How does an antibody hold on to a patch crowded with both positive and negative charge? This site on a bacterial XRE family transcriptional regulator mixes lysines and acidic residues with hydroxyl groups, leucines and aromatic rings, spread over helices and loops. Any polar group that a binder covers gives up water and needs something in return.

The target sequence: MANILGEKIRKLRKEKGLTLDKLADLTGSSKSYIWELENKNPPRPSAEKLAKIAEQLETTIEFLLDEGDELSQEDAADARFYRQYRKMDSATKAKVRQIIKLWDEDT

The starting antibody Fv: VH: QVQLVQSGAEVKKPGASVKVSCKASGYTFTPYYIHWVRQAPGQGLEWMGRIWPGDGDTKYAPRLQDRVTMTRDTSTSTVYMELSSLRSEDTAVYYCARWESTPEDYWGQGTTVTVSS VL: DVVMTQSPLSLPVTLGQPASISCKSSQSLRDDGGVSHLNWFQQRPGQSPRRLIYWASNRDSGVPDRFSGSGSGTDFTLKISRVEAEDVGVYYCMQDLQEPGTFGQGTRLEIK

Predicted starting complex, target first:
Amino acid sequence: MANILGEKIRKLRKEKGLTLDKLADLTGSSKSYIWELENKNPPRPSAEKLAKIAEQLETTIEFLLDEGDELSQEDAADARFYRQYRKMDSATKAKVRQIIKLWDEDT
Amino acid sequence: QVQLVQSGAEVKKPGASVKVSCKASGYTFTPYYIHWVRQAPGQGLEWMGRIWPGDGDTKYAPRLQDRVTMTRDTSTSTVYMELSSLRSEDTAVYYCARWESTPEDYWGQGTTVTVSS
Amino acid sequence: DVVMTQSPLSLPVTLGQPASISCKSSQSLRDDGGVSHLNWFQQRPGQSPRRLIYWASNRDSGVPDRFSGSGSGTDFTLKISRVEAEDVGVYYCMQDLQEPGTFGQGTRLEIK
Repeated sequence: MANILGEKIRKLRKEKGLTLDKLADLTGSSKSYIWELENKNPPRPSAEKLAKIAEQLETTIEFLLDEGDELSQEDAADARFYRQYRKMDSATKAKVRQIIKLWDEDT
Repeated sequence: QVQLVQSGAEVKKPGASVKVSCKASGYTFTPYYIHWVRQAPGQGLEWMGRIWPGDGDTKYAPRLQDRVTMTRDTSTSTVYMELSSLRSEDTAVYYCARWESTPEDYWGQGTTVTVSS
Repeated sequence: DVVMTQSPLSLPVTLGQPASISCKSSQSLRDDGGVSHLNWFQQRPGQSPRRLIYWASNRDSGVPDRFSGSGSGTDFTLKISRVEAEDVGVYYCMQDLQEPGTFGQGTRLEIK
């Protein structure tokens, strides 16, 4: 299978119940660009467009580009959360940590 | 087999509203756009708008957006197009269609709406 | 809105002869991937429209090989290599790069 990126995008898109046209609308991408990503294995896909696609598919660029199956979809979602967390200011980080601590104490 | 079956012909007076239905069958209804296109007598085609049945998201042609509303009922696999404040120039055949940028397209049989005083 | 202009508007053709329909857009229909978002529709007398061509040159499912589309950017052509009686109808170009999607005025193809 020569287009691992395209297979991942198609699989995730279908799991979310989206057509090419709907994903294009959600990402502000052209419909043909998404089709080309899924079907033609373009050699240098746009990182900006992949980021928007990854956001809508609730995954990461790293997962989409990983040819070795080292990342799972769940691991990609965790990595995306951690990146968002790292960008928070210290007061917000503290609140998130407190929420997680409270959930652990309740379980 | 995919089918789109529309409601029957309507005769309306200026200022009234019309609501045309389009019932889908033969496929999973929610994850495909439904478009509405109209055709005045002896005239070409005019795109009116489209709806995503899964979430009800719509976009309308700017010329019509103040008067058109598209809705759906997922329990009956039916989309609706309502056009208000009707004028004589709204006399047309109204089509629903399922189409995407890639194959295939499927069209309803058309619904004739006549607006006359 | 993107204006789509077809020519000719009336096209009488002898059976078995080629036909050619031109469509011009007021703006480029080319997306950032280089694909032009131009469709061709056929409407036979008394019937709903049917798509023949998508993305300027790709035939839709079940469309005979005698139909071909070409062009890019703003200038497009639909060709019928050998017109058959069943090809009578009106042909529309349509762009869906930008909303609202817009149609040309139509070209009525008739057998003379």

The prefixes H: and L: mark the antibody's heavy and light chains, and residues without a prefix belong to the target. Numbering runs sequentially along each chain, with no antibody scheme applied. All structures and binding outcomes here are computed predictions, not measurements. Each mutant is built on the current lead, initially the starting design, and compared with it.

## H:S101Q + L:H37Y

H:Ser101, in CDR-H3, hydrogen-bonds to Asp21 through both backbone and side chain. It also rests against Lys31, as does L:His37 in CDR-L1. Should we expect H:S101Q + L:H37Y to bind worse than the current lead?

Yes, far worse, and no reliable complex is predicted. Both changes add bulk near Lys31, so crowding is plausible, but neither can be blamed alone.

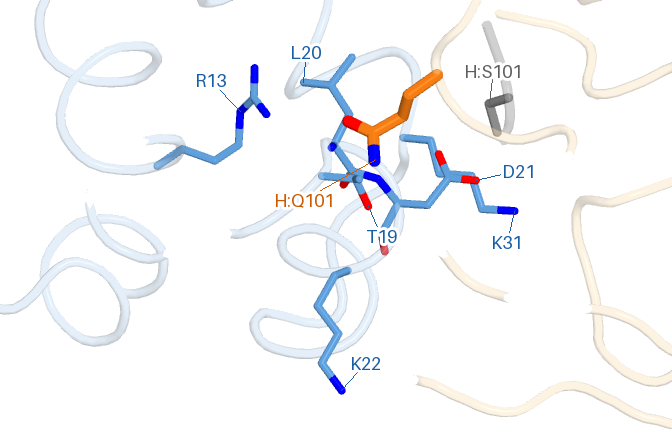
H:S101Q is overlaid on the earlier pose, with the old side chain gray, the new one orange, and target residues including Asp21 and Lys31 blue. Dashes in these pictures mark polar contacts in a single prediction; some don't hold up in repeat predictions, and the text doesn't count them.

## L:W55V

L:Trp55, in CDR-L2, lies against Ser32 and Trp35. Is L:W55V likely to improve, impair or maintain binding?

It is predicted to impair it severely, leaving the antibody's placement uncertain. Valine probably cannot span the surface that the broad indole ring covers.

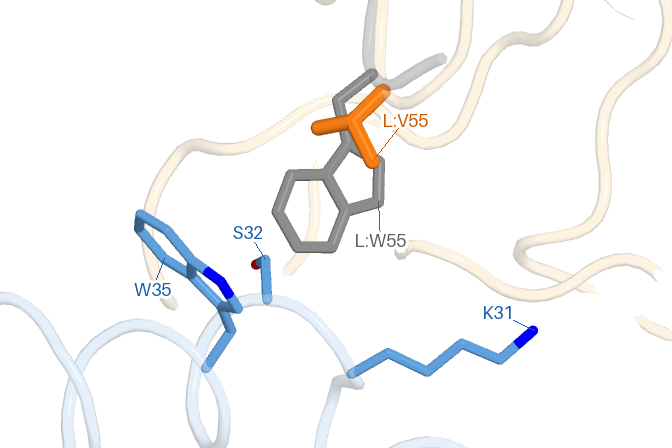
L:W55V is overlaid on the earlier pose beside Lys31, Ser32 and Trp35.

## H:W52T

In CDR-H2, H:Trp52 nestles against Leu18, Thr19 and Lys22. Does H:W52T make a stronger or weaker binder?

A much weaker one, by prediction, with no dependable binding geometry. The likely cost is lost packing, which little threonine cannot replace.

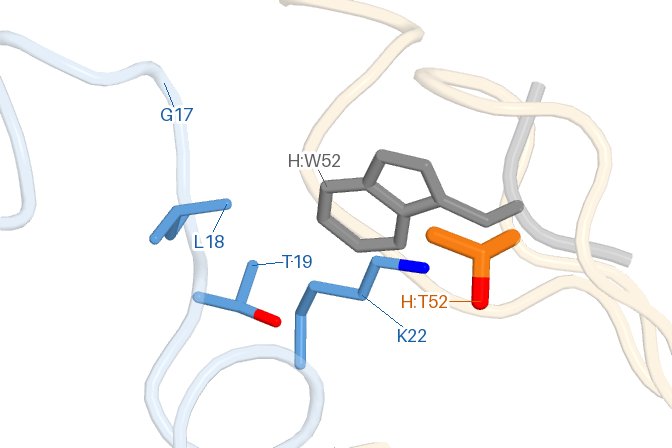
H:W52T is set on the earlier pose near Leu18, Thr19 and Lys22.

## H:E100N

H:Glu100, in CDR-H3, hydrogen-bonds to Thr19 and presses against both it and Asp21, putting like charges close together. How does H:E100N stack up against the current lead?

Far behind in predicted binding, and without a convincing complex. Asparagine removes the repulsion, but it may be too short to preserve the bond to Thr19.

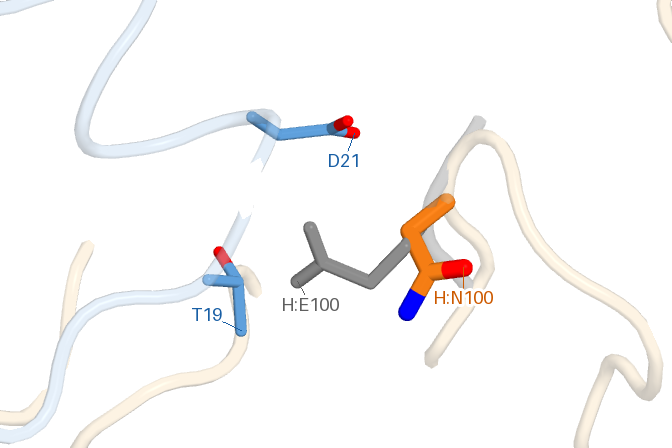
H:E100N appears on the earlier pose with Thr19 and Asp21.

## H:Y33A + H:S101P

H:Tyr33, in CDR-H1, leans on Asp21 and Lys22, while H:Ser101 bonds to Asp21. If we introduce H:Y33A + H:S101P, does binding go down?

Yes, predicted binding drops sharply, and no trustworthy arrangement emerges. Alanine removes a ring, and proline has neither a hydroxyl nor a backbone NH. Either loss could be responsible.

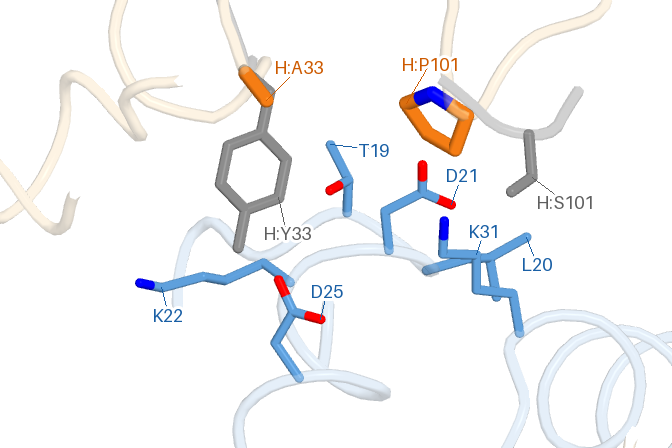
H:Y33A + H:S101P is overlaid on the earlier pose around Asp21, Lys22 and Lys31.

## L:G33N + L:H37N

In CDR-L1, L:Gly33 only grazes Glu36, and L:His37 sits against Lys31. Does L:G33N + L:H37N help or hurt?

It helps predicted binding, and this mutant becomes the current lead. L:Asn33 hydrogen-bonds to Ser32 and Glu36 and meets Tyr33, while L:Asn37 makes no lasting target contact. The L:Asp31 bond to Ser30 disappears, as do the salt bridges from L:Asp32 to Lys49 and L:Asp96 to Lys31. The new contacts may compensate, but replacing the histidine could matter too.

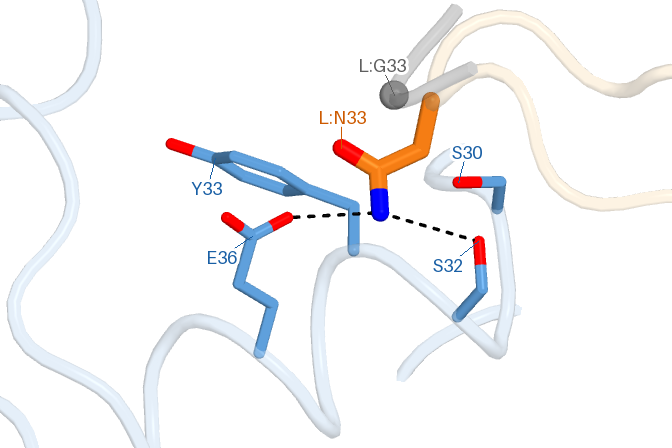
L:G33N is shown with Ser30, Ser32, Tyr33 and Glu36.

## H:S101K

H:Ser101 still bonds to Asp21 and touches Lys31. Should H:S101K bind worse than the current lead?

Yes, the prediction is far worse, with no settled binding mode. Although lysine could in principle pair with Asp21, it probably fits poorly where a small hydroxyl sat, and Lys31 may repel it.

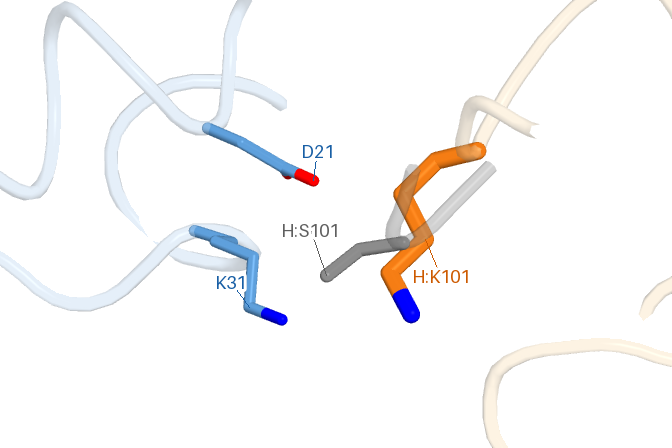
H:S101K is shown with Asp21 and Lys31.

## H:W52D

H:Trp52 covers Leu18, Thr19 and the positively charged Lys22. Would you estimate that H:W52D improves, impairs or maintains binding?

It is expected to impair it. H:Asp52 forms a salt bridge with Lys22, and neighboring contacts shift: H:Pro31 and H:Tyr32 reach Lys14, H:Tyr32 leaves Thr19, and H:Tyr33 trades Lys22 and Asp25 for Thr19. An extra charge pair apparently cannot repay the loss of the ring.

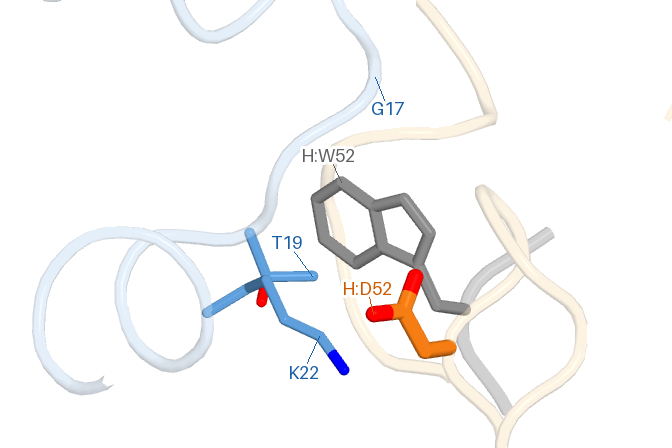
H:W52D is shown near Gly17, Thr19 and Lys22, with the old binder overlaid on the new pose.

## H:E100K

H:Glu100 bonds to Thr19 right beside the acidic Asp21. Is H:E100K a stronger or weaker binder than the current lead?

Much weaker in the prediction, which cannot place it reliably. Since both neutralizing and reversing the charge fare badly, glutamate's fit against Thr19 seems to outweigh any repulsion.

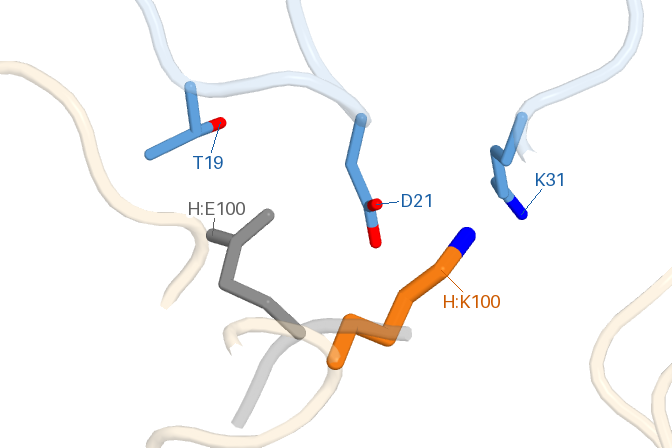
H:E100K is set on the earlier pose near Thr19, Asp21 and Lys31.

## H:P103E

H:Pro103, in CDR-H3, has no consistent contact with the target. How does H:P103E compare with the current lead?

It comes out ahead on predicted binding and is carried forward. H:Glu103 only brushes Thr19, but the L:Asp32 bridge to Lys49 and the L:Asp96 bridge to Lys31 return, while H:Ser101 loses touch with Lys31. The benefit may be indirect, perhaps because the loop settles differently without proline.

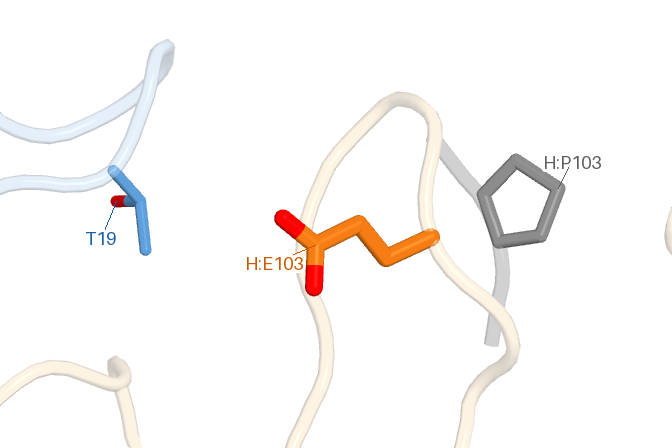
H:P103E is shown with Thr19.

## H:D57W + H:W99Y

H:Asp57, in CDR-H2, forms a salt bridge with Lys22, and H:Trp99, in CDR-H3, skims Asp21. If we make H:D57W + H:W99Y, does binding fall?

No, predicted binding holds about steady, and the current lead stays. H:Trp57 lightly touches Lys22 and Asp25, and H:Tyr99 remains marginal at Asp21. The lost bridge looks dispensable, possibly because H:Asp55 also pairs with Lys22, though the two changes could offset each other.

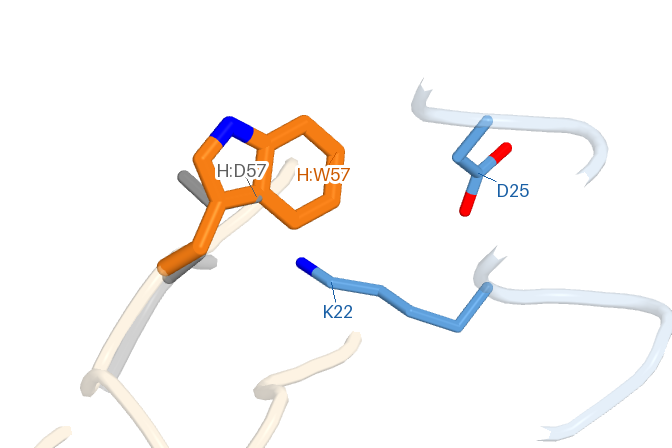
H:D57W is shown with Lys22 and Asp25.

## L:N33S

L:Asn33 hydrogen-bonds to Glu36 and to the backbone and side chain of Ser32, and it fits against Ser32 and Tyr33. Does L:N33S help or hurt?

Neither, as predicted, so asparagine stays. Serine makes only glancing contact with Ser30, Ser32, Tyr33 and Glu36. Meanwhile Lys31 regains H:Ser101 and loses its bridge to L:Asp96. Asparagine's hydrogen bonds may be worth little overall, as is common where water competes for them.

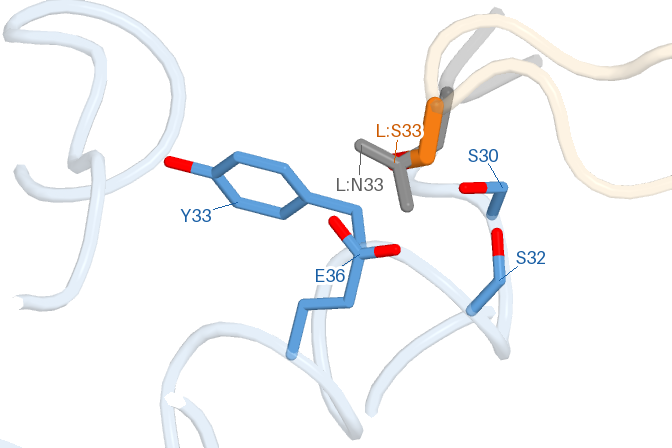
L:N33S is shown with Ser30, Ser32, Tyr33 and Glu36.

## H:R50K + H:W52Y

In CDR-H2, H:Arg50 forms a salt bridge with Asp25, and H:Trp52 spans Leu18, Thr19 and Lys22. Does H:R50K + H:W52Y bind more strongly or more weakly?

More weakly, according to the prediction. H:Lys50 keeps the bridge. H:Tyr52 touches Lys22 and bonds to the Gly17 backbone, but gives up Leu18 and Thr19. Elsewhere, the H:Pro31 backbone gains a bond to Thr19, and L:Asp96 loses its bridge to Lys31. Reduced packing would fit the other H:Trp52 mutants, although H:R50K may contribute.

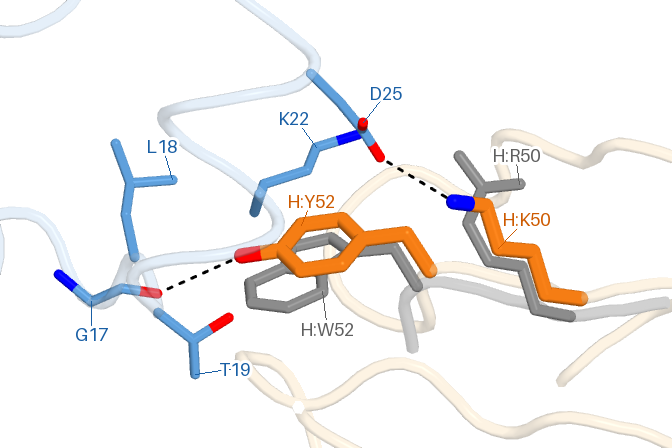
H:R50K + H:W52Y is shown with Gly17, Leu18, Thr19, Lys22 and Asp25.

## L:D31K

L:Asp31, in CDR-L1, rests on Ser30 and hydrogen-bonds to Ser32. Where does L:D31K stand against the current lead?

Behind it on predicted binding. Lysine still touches Ser30 but bonds to the Gly28 backbone instead of Ser32. L:Asp32 picks up the Ser30 backbone and Tyr33, L:Asn33 loses its packing against Ser32, and L:Glu99 ends up near the like-charged Asp25. A looser hold on Ser32 is one plausible cause.

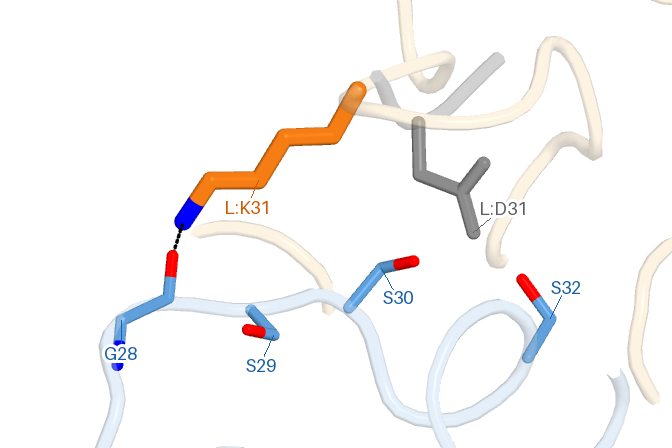
L:D31K is shown with Gly28, Ser29, Ser30 and Ser32.

## H:S101W + L:W55D

H:Ser101 bonds to Asp21, while L:Trp55 now lies across Lys31, Ser32 and Trp35. Should we expect worse binding from H:S101W + L:W55D?

Yes, it is predicted to be far worse. H:Trp101 retains the backbone bond to Asp21 and contacts Leu20, Lys31, Ser32 and Trp35, while L:Asp55 has no stable contact. The new ring apparently cannot make up for losing both the serine hydroxyl and the original tryptophan, though the two effects cannot be separated.

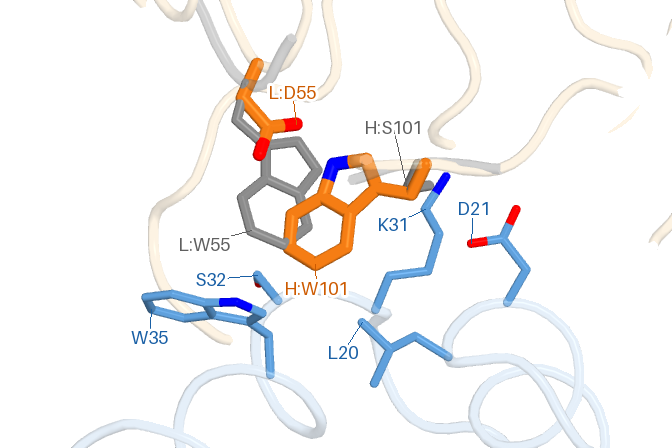
H:S101W + L:W55D is shown with Leu20, Asp21, Lys31, Ser32 and Trp35.

## H:P31S

H:Pro31, in CDR-H1, sits against Gly17. Is H:P31S likely to improve, impair or maintain binding?

It is predicted to improve it, and the change is kept. Serine preserves the contact and adds a hydrogen bond to the Gly17 backbone, which proline's side chain cannot make. That may outweigh losing the H:Tyr33 bond to Asp25 and the L:Asp32 bridge to Lys49.

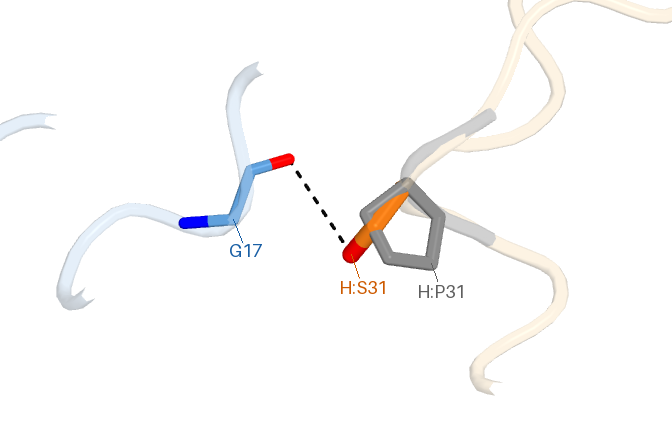
H:P31S is shown with Gly17.

## What this target wants

The best design overall carries H:P31S + H:P103E + L:G33N + L:H37N. It is predicted to bind far better than the start, with a confidently modelled interface.

Its sequence: VH: QVQLVQSGAEVKKPGASVKVSCKASGYTFTSYYIHWVRQAPGQGLEWMGRIWPGDGDTKYAPRLQDRVTMTRDTSTSTVYMELSSLRSEDTAVYYCARWESTEEDYWGQGTTVTVSS VL: DVVMTQSPLSLPVTLGQPASISCKSSQSLRDDNGVSNLNWFQQRPGQSPRRLIYWASNRDSGVPDRFSGSGSGTDFTLKISRVEAEDVGVYYCMQDLQEPGTFGQGTRLEIK

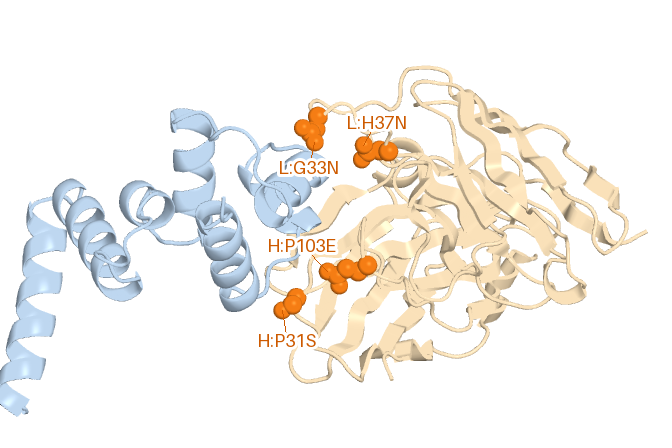
The whole final complex shows the target in pale blue, the binder in pale orange, and the side chains that differ from the start as orange spheres.

The predictions favor two broad aromatic contacts: H:Trp52 over Leu18, Thr19 and Lys22, and L:Trp55 over Lys31, Ser32 and Trp35. They also favor closely fitted polar partners, with H:Glu100 at Thr19, small H:Ser101 at Asp21, L:Asp31 at Ser32 and H:Ser31 at the Gly17 backbone. H:Tyr32 and H:Tyr33 add packing, and H:Asp55 and L:Asp96 pair with Lys22 and Lys31, though none of these four is tested alone.

At the margins, glutamate is favored over proline at H:103, and L:33 accepts asparagine or serine. H:57 and H:99 tolerate the aromatic changes made together. The predictions argue against shrinking either key tryptophan, enlarging H:Ser101, or giving up the acids at H:100 and L:31, even where a nearby target charge makes the swap look attractive.